The target is a DUF3168 domain-containing protein from Brevundimonas.

Target sequence: MSGQDHAGPLVATLIARLKADAGVRAVLGVAPRVWDRAPAEAGEPFLTLGPVESRPVRGLGCGVEHRLTLTCSSAFHGVEEARAAIAAARACLDDTRPEIEGLRVISLTATMAETFHGRGFARAYGVLRLRAVTEDA

Starting minibinder sequence: SRRPLTRSQRRLLDRNPDLLSQLPPHVVEDLLYNGSSGKISPEVLRAMLRQALRNGNEEMVEDVLEAARDEGVPDSVEEVLREYREQ

The two are predicted to dock like this:
Amino acid sequence: MSGQDHAGPLVATLIARLKADAGVRAVLGVAPRVWDRAPAEAGEPFLTLGPVESRPVRGLGCGVEHRLTLTCSSAFHGVEEARAAIAAARACLDDTRPEIEGLRVISLTATMAETFHGRGFARAYGVLRLRAVTEDA
Amino acid sequence: SRRPLTRSQRRLLDRNPDLLSQLPPHVVEDLLYNGSSGKISPEVLRAMLRQALRNGNEEMVEDVLEAARDEGVPDSVEEVLREYREQ
Repeated sequence: MSGQDHAGPLVATLIARLKADAGVRAVLGVAPRVWDRAPAEAGEPFLTLGPVESRPVRGLGCGVEHRLTLTCSSAFHGVEEARAAIAAARACLDDTRPEIEGLRVISLTATMAETFHGRGFARAYGVLRLRAVTEDA
Repeated sequence: SRRPLTRSQRRLLDRNPDLLSQLPPHVVEDLLYNGSSGKISPEVLRAMLRQALRNGNEEMVEDVLEAARDEGVPDSVEEVLREYREQ
């Protein structure tokens, strides 16, 4: 247990939950594209979960705080799609404590949600920022 | 030359000063380092303006009108605004 990576299992678990979530599937389809790094030829829309910043939490023993960013990338005409995808992802993850082998999730909280266009209006994005605290189980 | 950030993009970054360090590289590249992307067609700009007006998205209206001026097609896109006001 000592020296266990928290971020890898956390990210993998959140991706799996997003792929399985009925609300996310209602927006993005039955096989939602959710990755920690999108492939070069990723079809839109898709979600990416990353980057992740992890640091020790003082006063919580062996706790680790994670800051995670979930981003929806959508075609320009999908402004409402990006917003809906982020809302579904928030509903799936906010204030939950997913089960992770060898870890305990102390908290998982959405801290910000925004939508915006890229330059030239070719794409729309949704962003959901999350903060998690984990510890060795 | 590169297109400057729109008003709405600047407001987003002002509201979220650490956002750029938290976004994936492809999003940062699209937001900051727009390459030699092609022109935005007037038809796309008109469609965007109609959608922004239906949704009451004033920041997007301003952004689309600014983009129309940058693309050299302000009159044809601004006609949509006039048509909307007459409804």

All structures and binding outcomes here come from computer prediction, and none is measured.

What does N16Y+Q22K+I40Y do to the starting binder, our first reference?

Result: Computed binding goes down. The mutations put tyrosines in two binder loops and a positive charge in helix 2. Neither design settles into a reliable position on the target, so contacts cannot explain the drop. The reference stays.

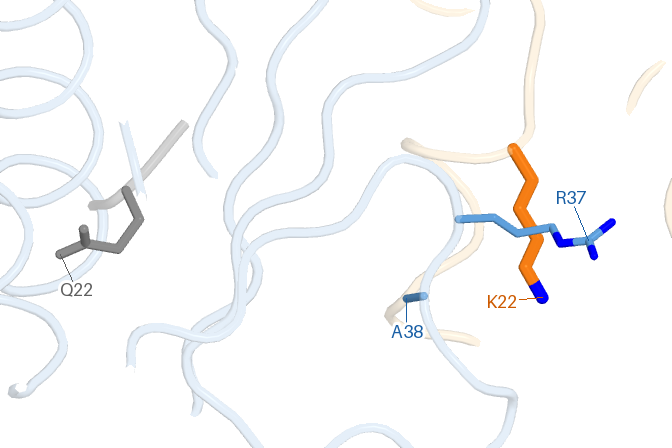
Q22K near target Arg37 and Ala38, with the old binder overlaid on the new pose (old side chain gray, new one orange, target residues blue). Each close-up shows one of several predicted models, with close polar atoms joined by dashes; some don't hold up in repeat predictions, and the text doesn't count them.

How does L32V+D70E+E78D compare with the start?

Result: Computed binding holds about level, and the mutations are dropped. Val32, in binder helix 3, makes a backbone hydrogen bond to target Arg119. The swapped acids in helices 5 and 6 find no lasting partner on the target.

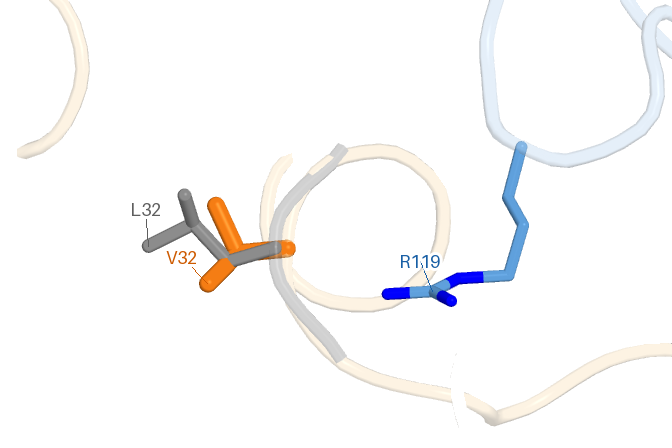
L32V beside target Arg119.

What happens with K39E, a charge reversal in a binder loop?

Result: Computed binding is essentially unchanged. The binder's placement is uncertain with either charge, and the start remains the reference.

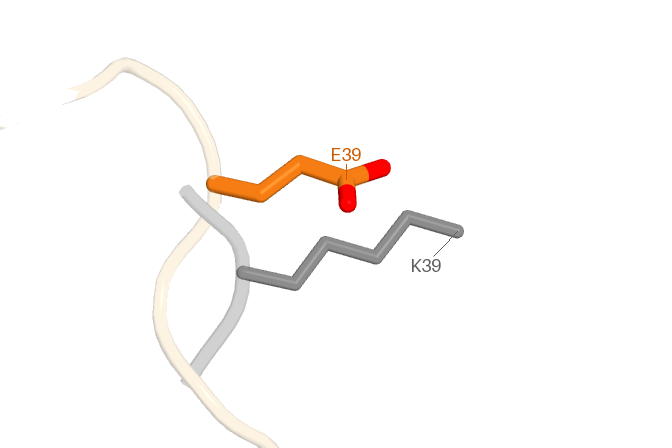
K39E, with no target residue near enough to draw.

How does V27I+M60L fare?

Result: Computed binding goes down. Both swaps, in binder helices 3 and 5, keep a hydrophobic side chain. With no dependable pose to inspect, the cause is unclear, and the variant is set aside.

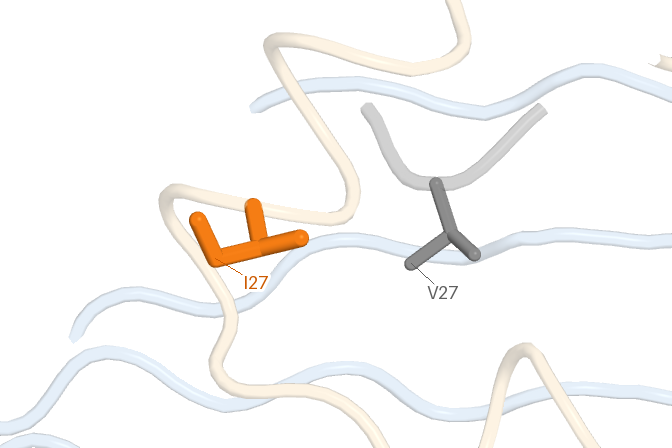
V27I, with the old binder overlaid on the new pose and no target residue close enough to show.

What about V27I+L32V, both in binder helix 3?

Result: Computed binding goes up, and this variant becomes the reference. The binder now has a defined pose. Ile27 rests against Thr71, Phe116 and Tyr125 on the target's strands, a largely aromatic patch suited to a branched hydrophobic side chain. The backbone of Val32 hydrogen-bonds to target Arg119. Each mutation has appeared with other partners without a gain, so the benefit may depend on the pairing.

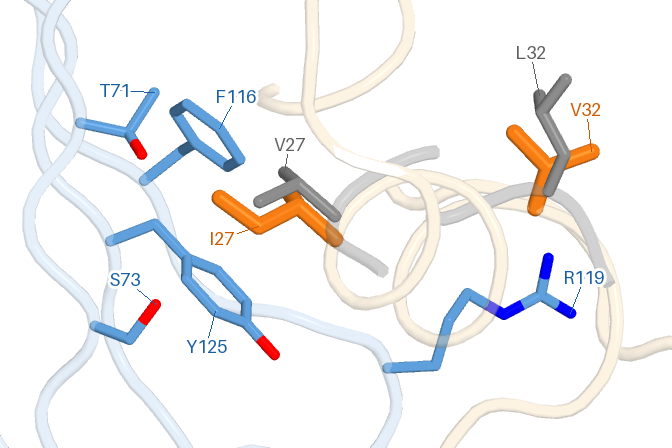
V27I+L32V with target Thr71, Ser73, Phe116, Arg119 and Tyr125.

What does R3M+D18W+L31H do to this reference?

Result: Computed binding goes down and the pose becomes uncertain, so the reference stands. In the reference, the binder's loop residue Arg3 lies against target Arg119, and Asp18 in helix 2 forms a salt bridge with target Arg129. Leu31 in helix 3 touches target Phe116. Tryptophan cannot make the salt bridge and histidine is a more polar neighbor for Phe116, but any of the mutations could be responsible.

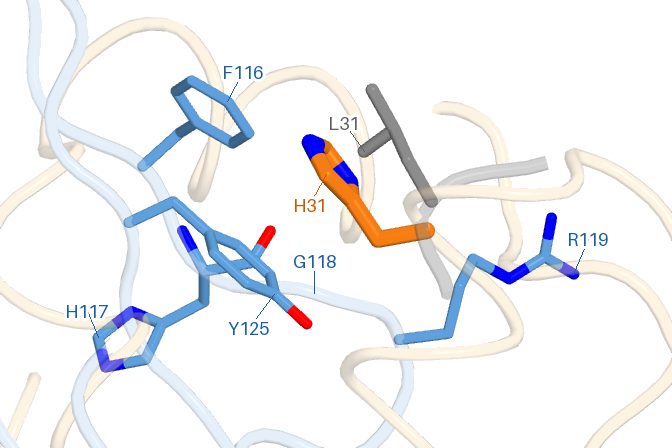
L31H overlaid on the earlier pose, near target Phe116, Arg119 and Tyr125.

How does R15M+N16F+D30E compare?

Result: Computed binding goes down sharply, leaving no reliable pose, and the variant is discarded. Binder Arg15, in helix 1, normally forms a salt bridge with target Glu114, which methionine cannot do. The neighboring loop residue Asn16 touches target Met112. Binder Asp30, in helix 3, hydrogen-bonds to target Tyr125 and, backbone to backbone, to Arg119. Glutamate keeps that charge but may be too long for the site.

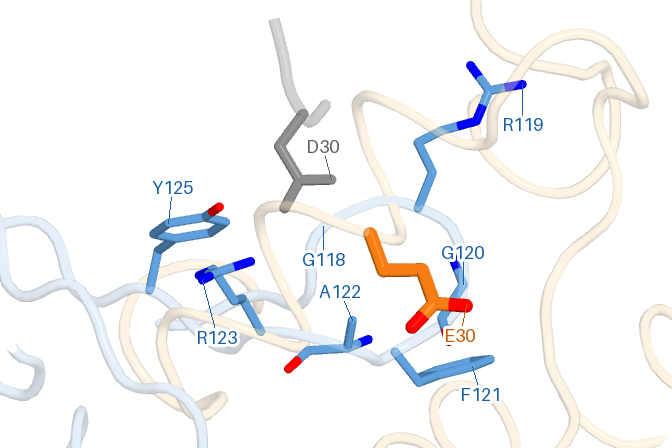
D30E overlaid on the earlier pose, beside target Gly118 through Arg123 and Tyr125.

What is the effect of M48Q+N55E+M60L?

Result: Computed binding goes up, and all three mutations carry forward. In binder helix 4, Met48 lay against target His77, His117 and Phe121. Gln48 gives up His117, but its amide adds hydrogen bonds to the backbone of target Gly78 and Phe121. Further along, Asn55 hydrogen-bonded to target Glu80, while Glu55 bonds to the backbone of Val79 and Glu80, despite the nearby like charge.

In helix 5, Leu60 keeps methionine's contact with target His117 and adds Gly78 and Phe121. Binder Gln51 also settles against target Phe76, His77 and Gly78. A fuller grip on these target loops probably explains the gain, though no single mutation can be credited.

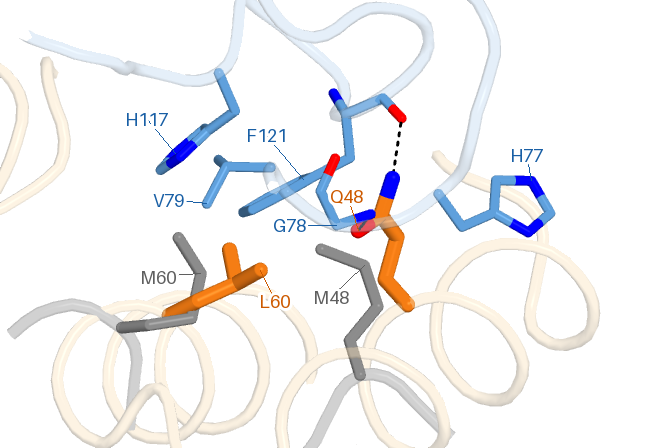
M48Q+M60L among target His77, Gly78, Val79, His117 and Phe121.

How does the binder respond to I27V+E55Y?

Result: Computed binding goes down, so Ile27 and Glu55 stay. The shorter Val27 still meets target Phe116 and Tyr125 but no longer reaches Thr71. Tyr55 lies against target Glu80 without glutamate's hydrogen bonds to the backbone, and binder Leu60 loses Gly78. Removing the like charge apparently does not make up for these losses.

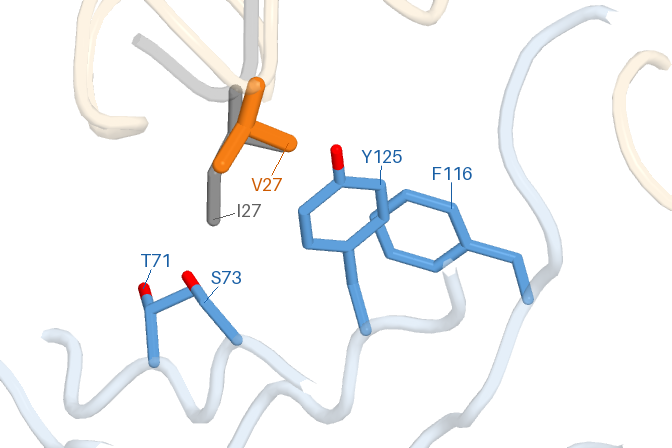
I27V with target Thr71, Ser73, Phe116 and Tyr125.

What follows from I40V+L60E?

Result: Computed binding goes down and the reference is kept. Shortening the binder's loop residue Ile40 to valine preserves contact with target Gly120 but loses Phe121. Glu60 gains a hydrogen bond to target His117 while letting go of Gly78 and Phe121. Binder Asp63 also leaves Phe121, and Gln51 and Glu55 loosen their hold. The aromatic ring of Phe121 likely needs the nonpolar cover these mutations remove.

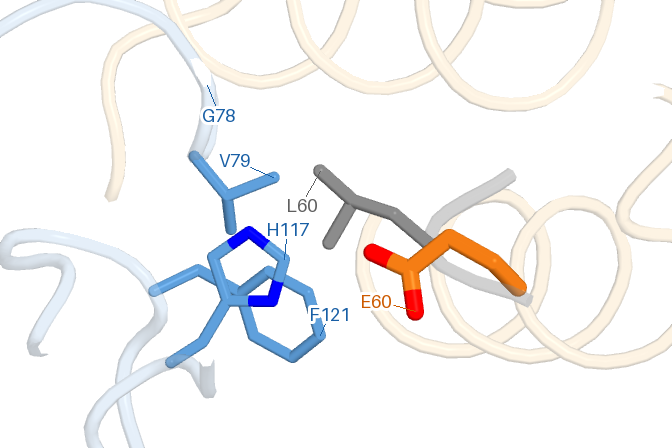
L60E with target Gly78, Val79, His117 and Phe121.

Where does H26F+D30Y+E55N leave the design?

Result: Computed binding goes down steeply, the pose is no longer dependable, and nothing carries forward. In the reference, His26 in binder helix 3 touches target Phe46 and hydrogen-bonds to Ser73, a bond phenylalanine's ring cannot make. Tyrosine at 30 may crowd the space where aspartate meets target Gly118 and Tyr125. Asparagine at 55 is shorter than the glutamate that reaches the target backbone, although an earlier reference docks with it.

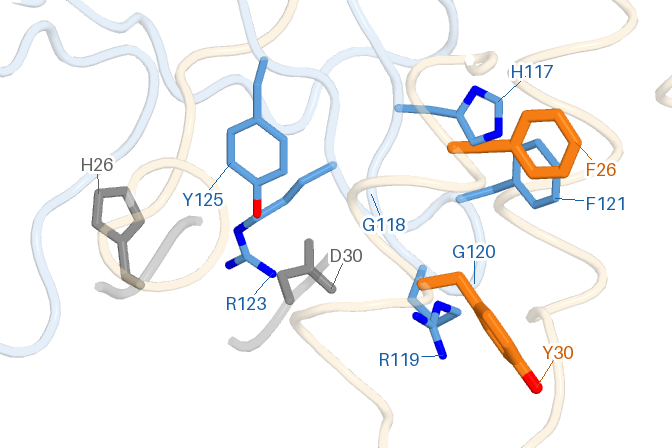
H26F+D30Y overlaid on the earlier pose, near target His117 through Phe121, Arg123 and Tyr125.

What does L12Y+D18N+V44R bring?

Result: Computed binding goes down by a wide margin, with no trustworthy pose, so the reference holds. Leu12 in binder helix 1 normally sits against target Glu114 and Phe116, where tyrosine may be too bulky. Asn18 lacks the charge for the salt bridge to target Arg129. In helix 4, arginine replaces the valine touching target Phe121, putting a long, charged side chain at a hydrophobic contact. Their separate effects are unknown.

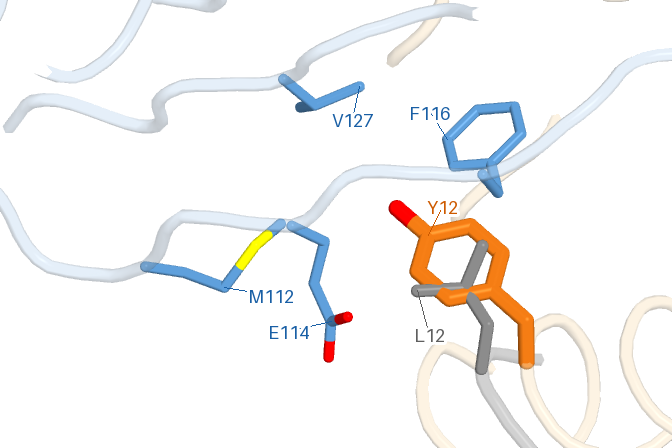
L12Y with target Met112, Glu114, Phe116 and Val127.

What happens with S1G at the binder's N-terminus?

Result: Computed binding stays about where it is. Neither residue keeps in touch with the target, and Ser1 is retained.

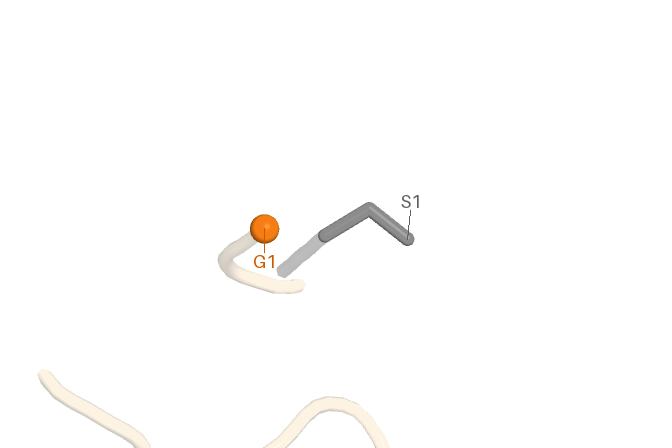
S1G, with no target residue within drawing range.

How does V44L fare on its own?

Result: Computed binding goes up, and Leu44 joins the reference. Because it is the only mutation, the gain belongs to this position in binder helix 4. Valine and leucine both touch target Phe121, so the contacts alone do not explain the difference. Leucine's extra reach may fill the space beside the ring better, and it generally suits helices better than valine does.

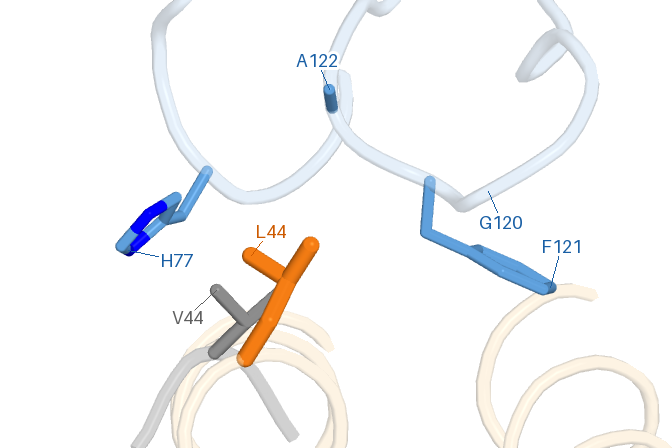
V44L with target His77, Gly120, Phe121 and Ala122.

What is the effect of N16H+E29D+A47E?

Result: Computed binding goes up, making this variant the reference. The binder's Asn16 only grazed target Met112, Glu114 and Arg129, whereas His16 lies against Met112 and Glu114 and hydrogen-bonds to the latter. Position 29, in helix 3, has no steady target contact with either acid. Position 47, in helix 4, touches target His77 before and after.

Elsewhere, binder Gln9 gains contact with target His117, and binder Arg2 no longer sits near the like charge of target Arg119. His16, a ring that can also donate a hydrogen bond, is a plausible contributor but is not tested alone.

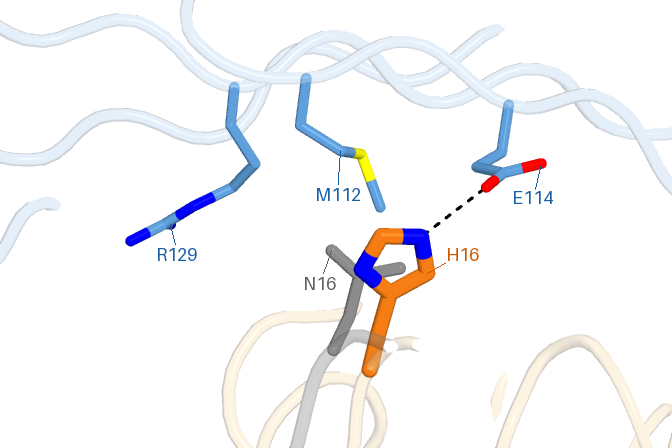
N16H with target Met112, Glu114 and Arg129.

How does Q51E+L60A compare?

Result: Computed binding goes down, and both mutations are dropped. Glu51, in binder helix 4, keeps target Phe76 and His77 but loses Gly78. Ala60 only brushes target His117 and misses Phe121, both of which leucine reached. Binder Gln48 gains a hydrogen bond to His117, but Thr6 and Gln9 lose their contacts with it. Alanine may be too small to support this region, and the new charge at 51 may also matter.

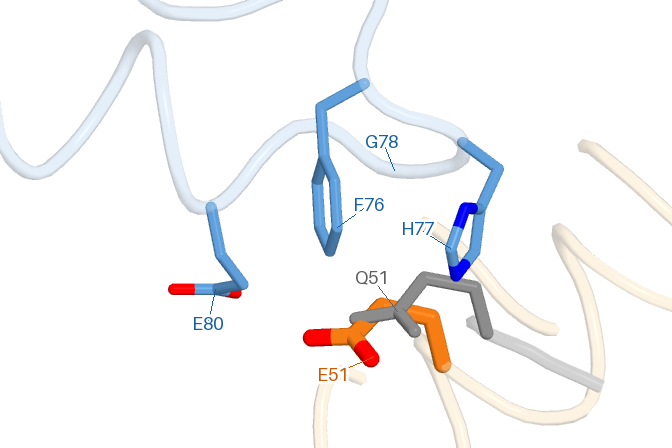
Q51E with target Phe76, His77, Gly78 and Glu80.

What about L5I+E55D?

Result: Despite the conservative swaps, computed binding goes down heavily and the binder's placement becomes unreliable. The reference keeps Leu5, a loop residue lying against target Arg119, and Glu55. Aspartate may be too short to bond to the backbone of target Val79 and Glu80 while still bringing a negative charge near Glu80. Isoleucine's different branching could also disturb the fit at Arg119.

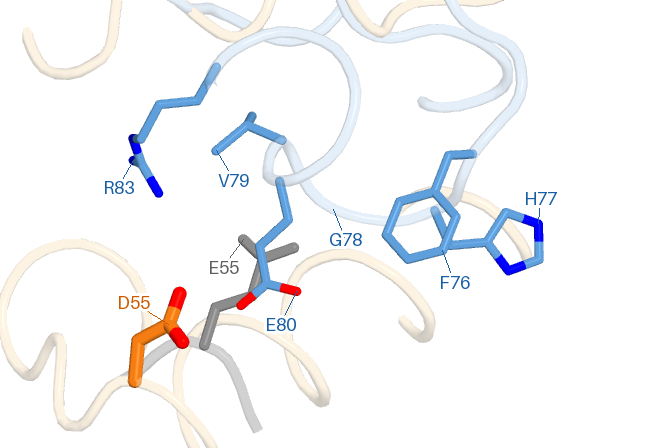
E55D overlaid on the earlier pose, near target Phe76 through Glu80 and Arg83.

What does L19M+D63N do?

Result: Computed binding goes down a long way, and the reference stays. Leu19, in binder helix 2, only skimmed target Met112 and Val127, and Met19 has no steady contact. In helix 5, Asn63 still touches target Phe121 but loses the contact and hydrogen bond that Asp63 made with His117. Binder Thr6 also loses His117, Gln9 loses its hydrogen bond to it, and Leu5 leaves target Arg119. The aspartate may anchor this network, although an effect of Met19 cannot be excluded.

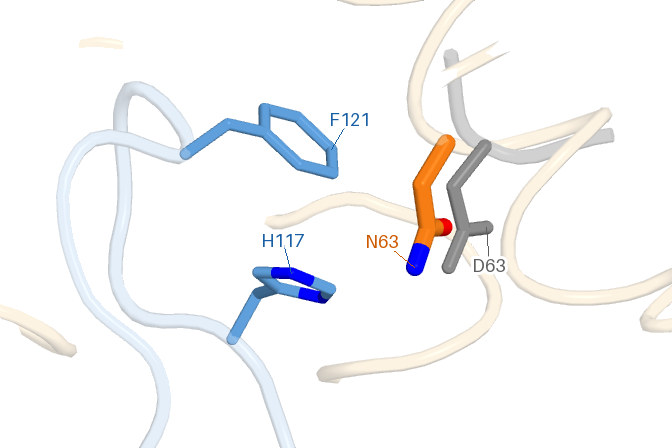
D63N with target His117 and Phe121.

The best design overall carries N16H+V27I+E29D+L32V+V44L+A47E+M48Q+N55E+M60L. Its computed binding is far above that of the start, and its interface is predicted with confidence.

Final sequence: SRRPLTRSQRRLLDRHPDLLSQLPPHIVDDLVYNGSSGKISPELLREQLRQALREGNEELVEDVLEAARDEGVPDSVEEVLREYREQ

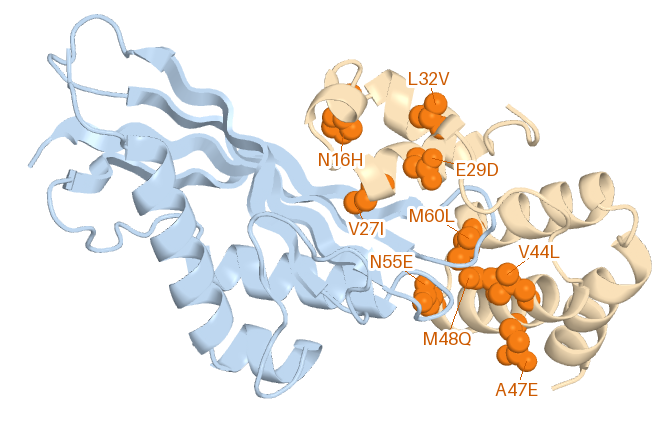
The whole final complex, with the target pale blue, the binder pale orange and side chains that differ from the start as orange spheres.

The predictions favor a binder that surrounds the target's stretch from Phe116 to Phe121 and extends onto the neighboring strands and loop. Hydrophobic side chains do much of the work: binder Ile40, Leu44, Leu45, Leu60 and Val64 gather around target Phe121, while Leu12, Ile27 and Leu31 cover Phe116. Leucine over valine at 44 is the only gain isolated to one mutation, so the other preferences are inferred from combinations.

The favored polar side chains match specific partners. Binder Arg15 and His16 meet target Glu114, His26 bonds to Ser73, Asp30 to Tyr125, and Gln9 and Asp63 to His117. Binder Gln48 and Glu55 bond to the backbone in and beside the target's Phe76 to Val79 loop, and the binder's own backbone at 30 to 32 holds target Arg119.

The predictions argue against shrinking binder positions 27, 40 or 60, placing a charge at 44 or 60, and removing the acid at 18 or 63. They also suggest caution in replacing Asp30 or Glu55, since even variants that keep the charge and change the length show large drops in computed binding.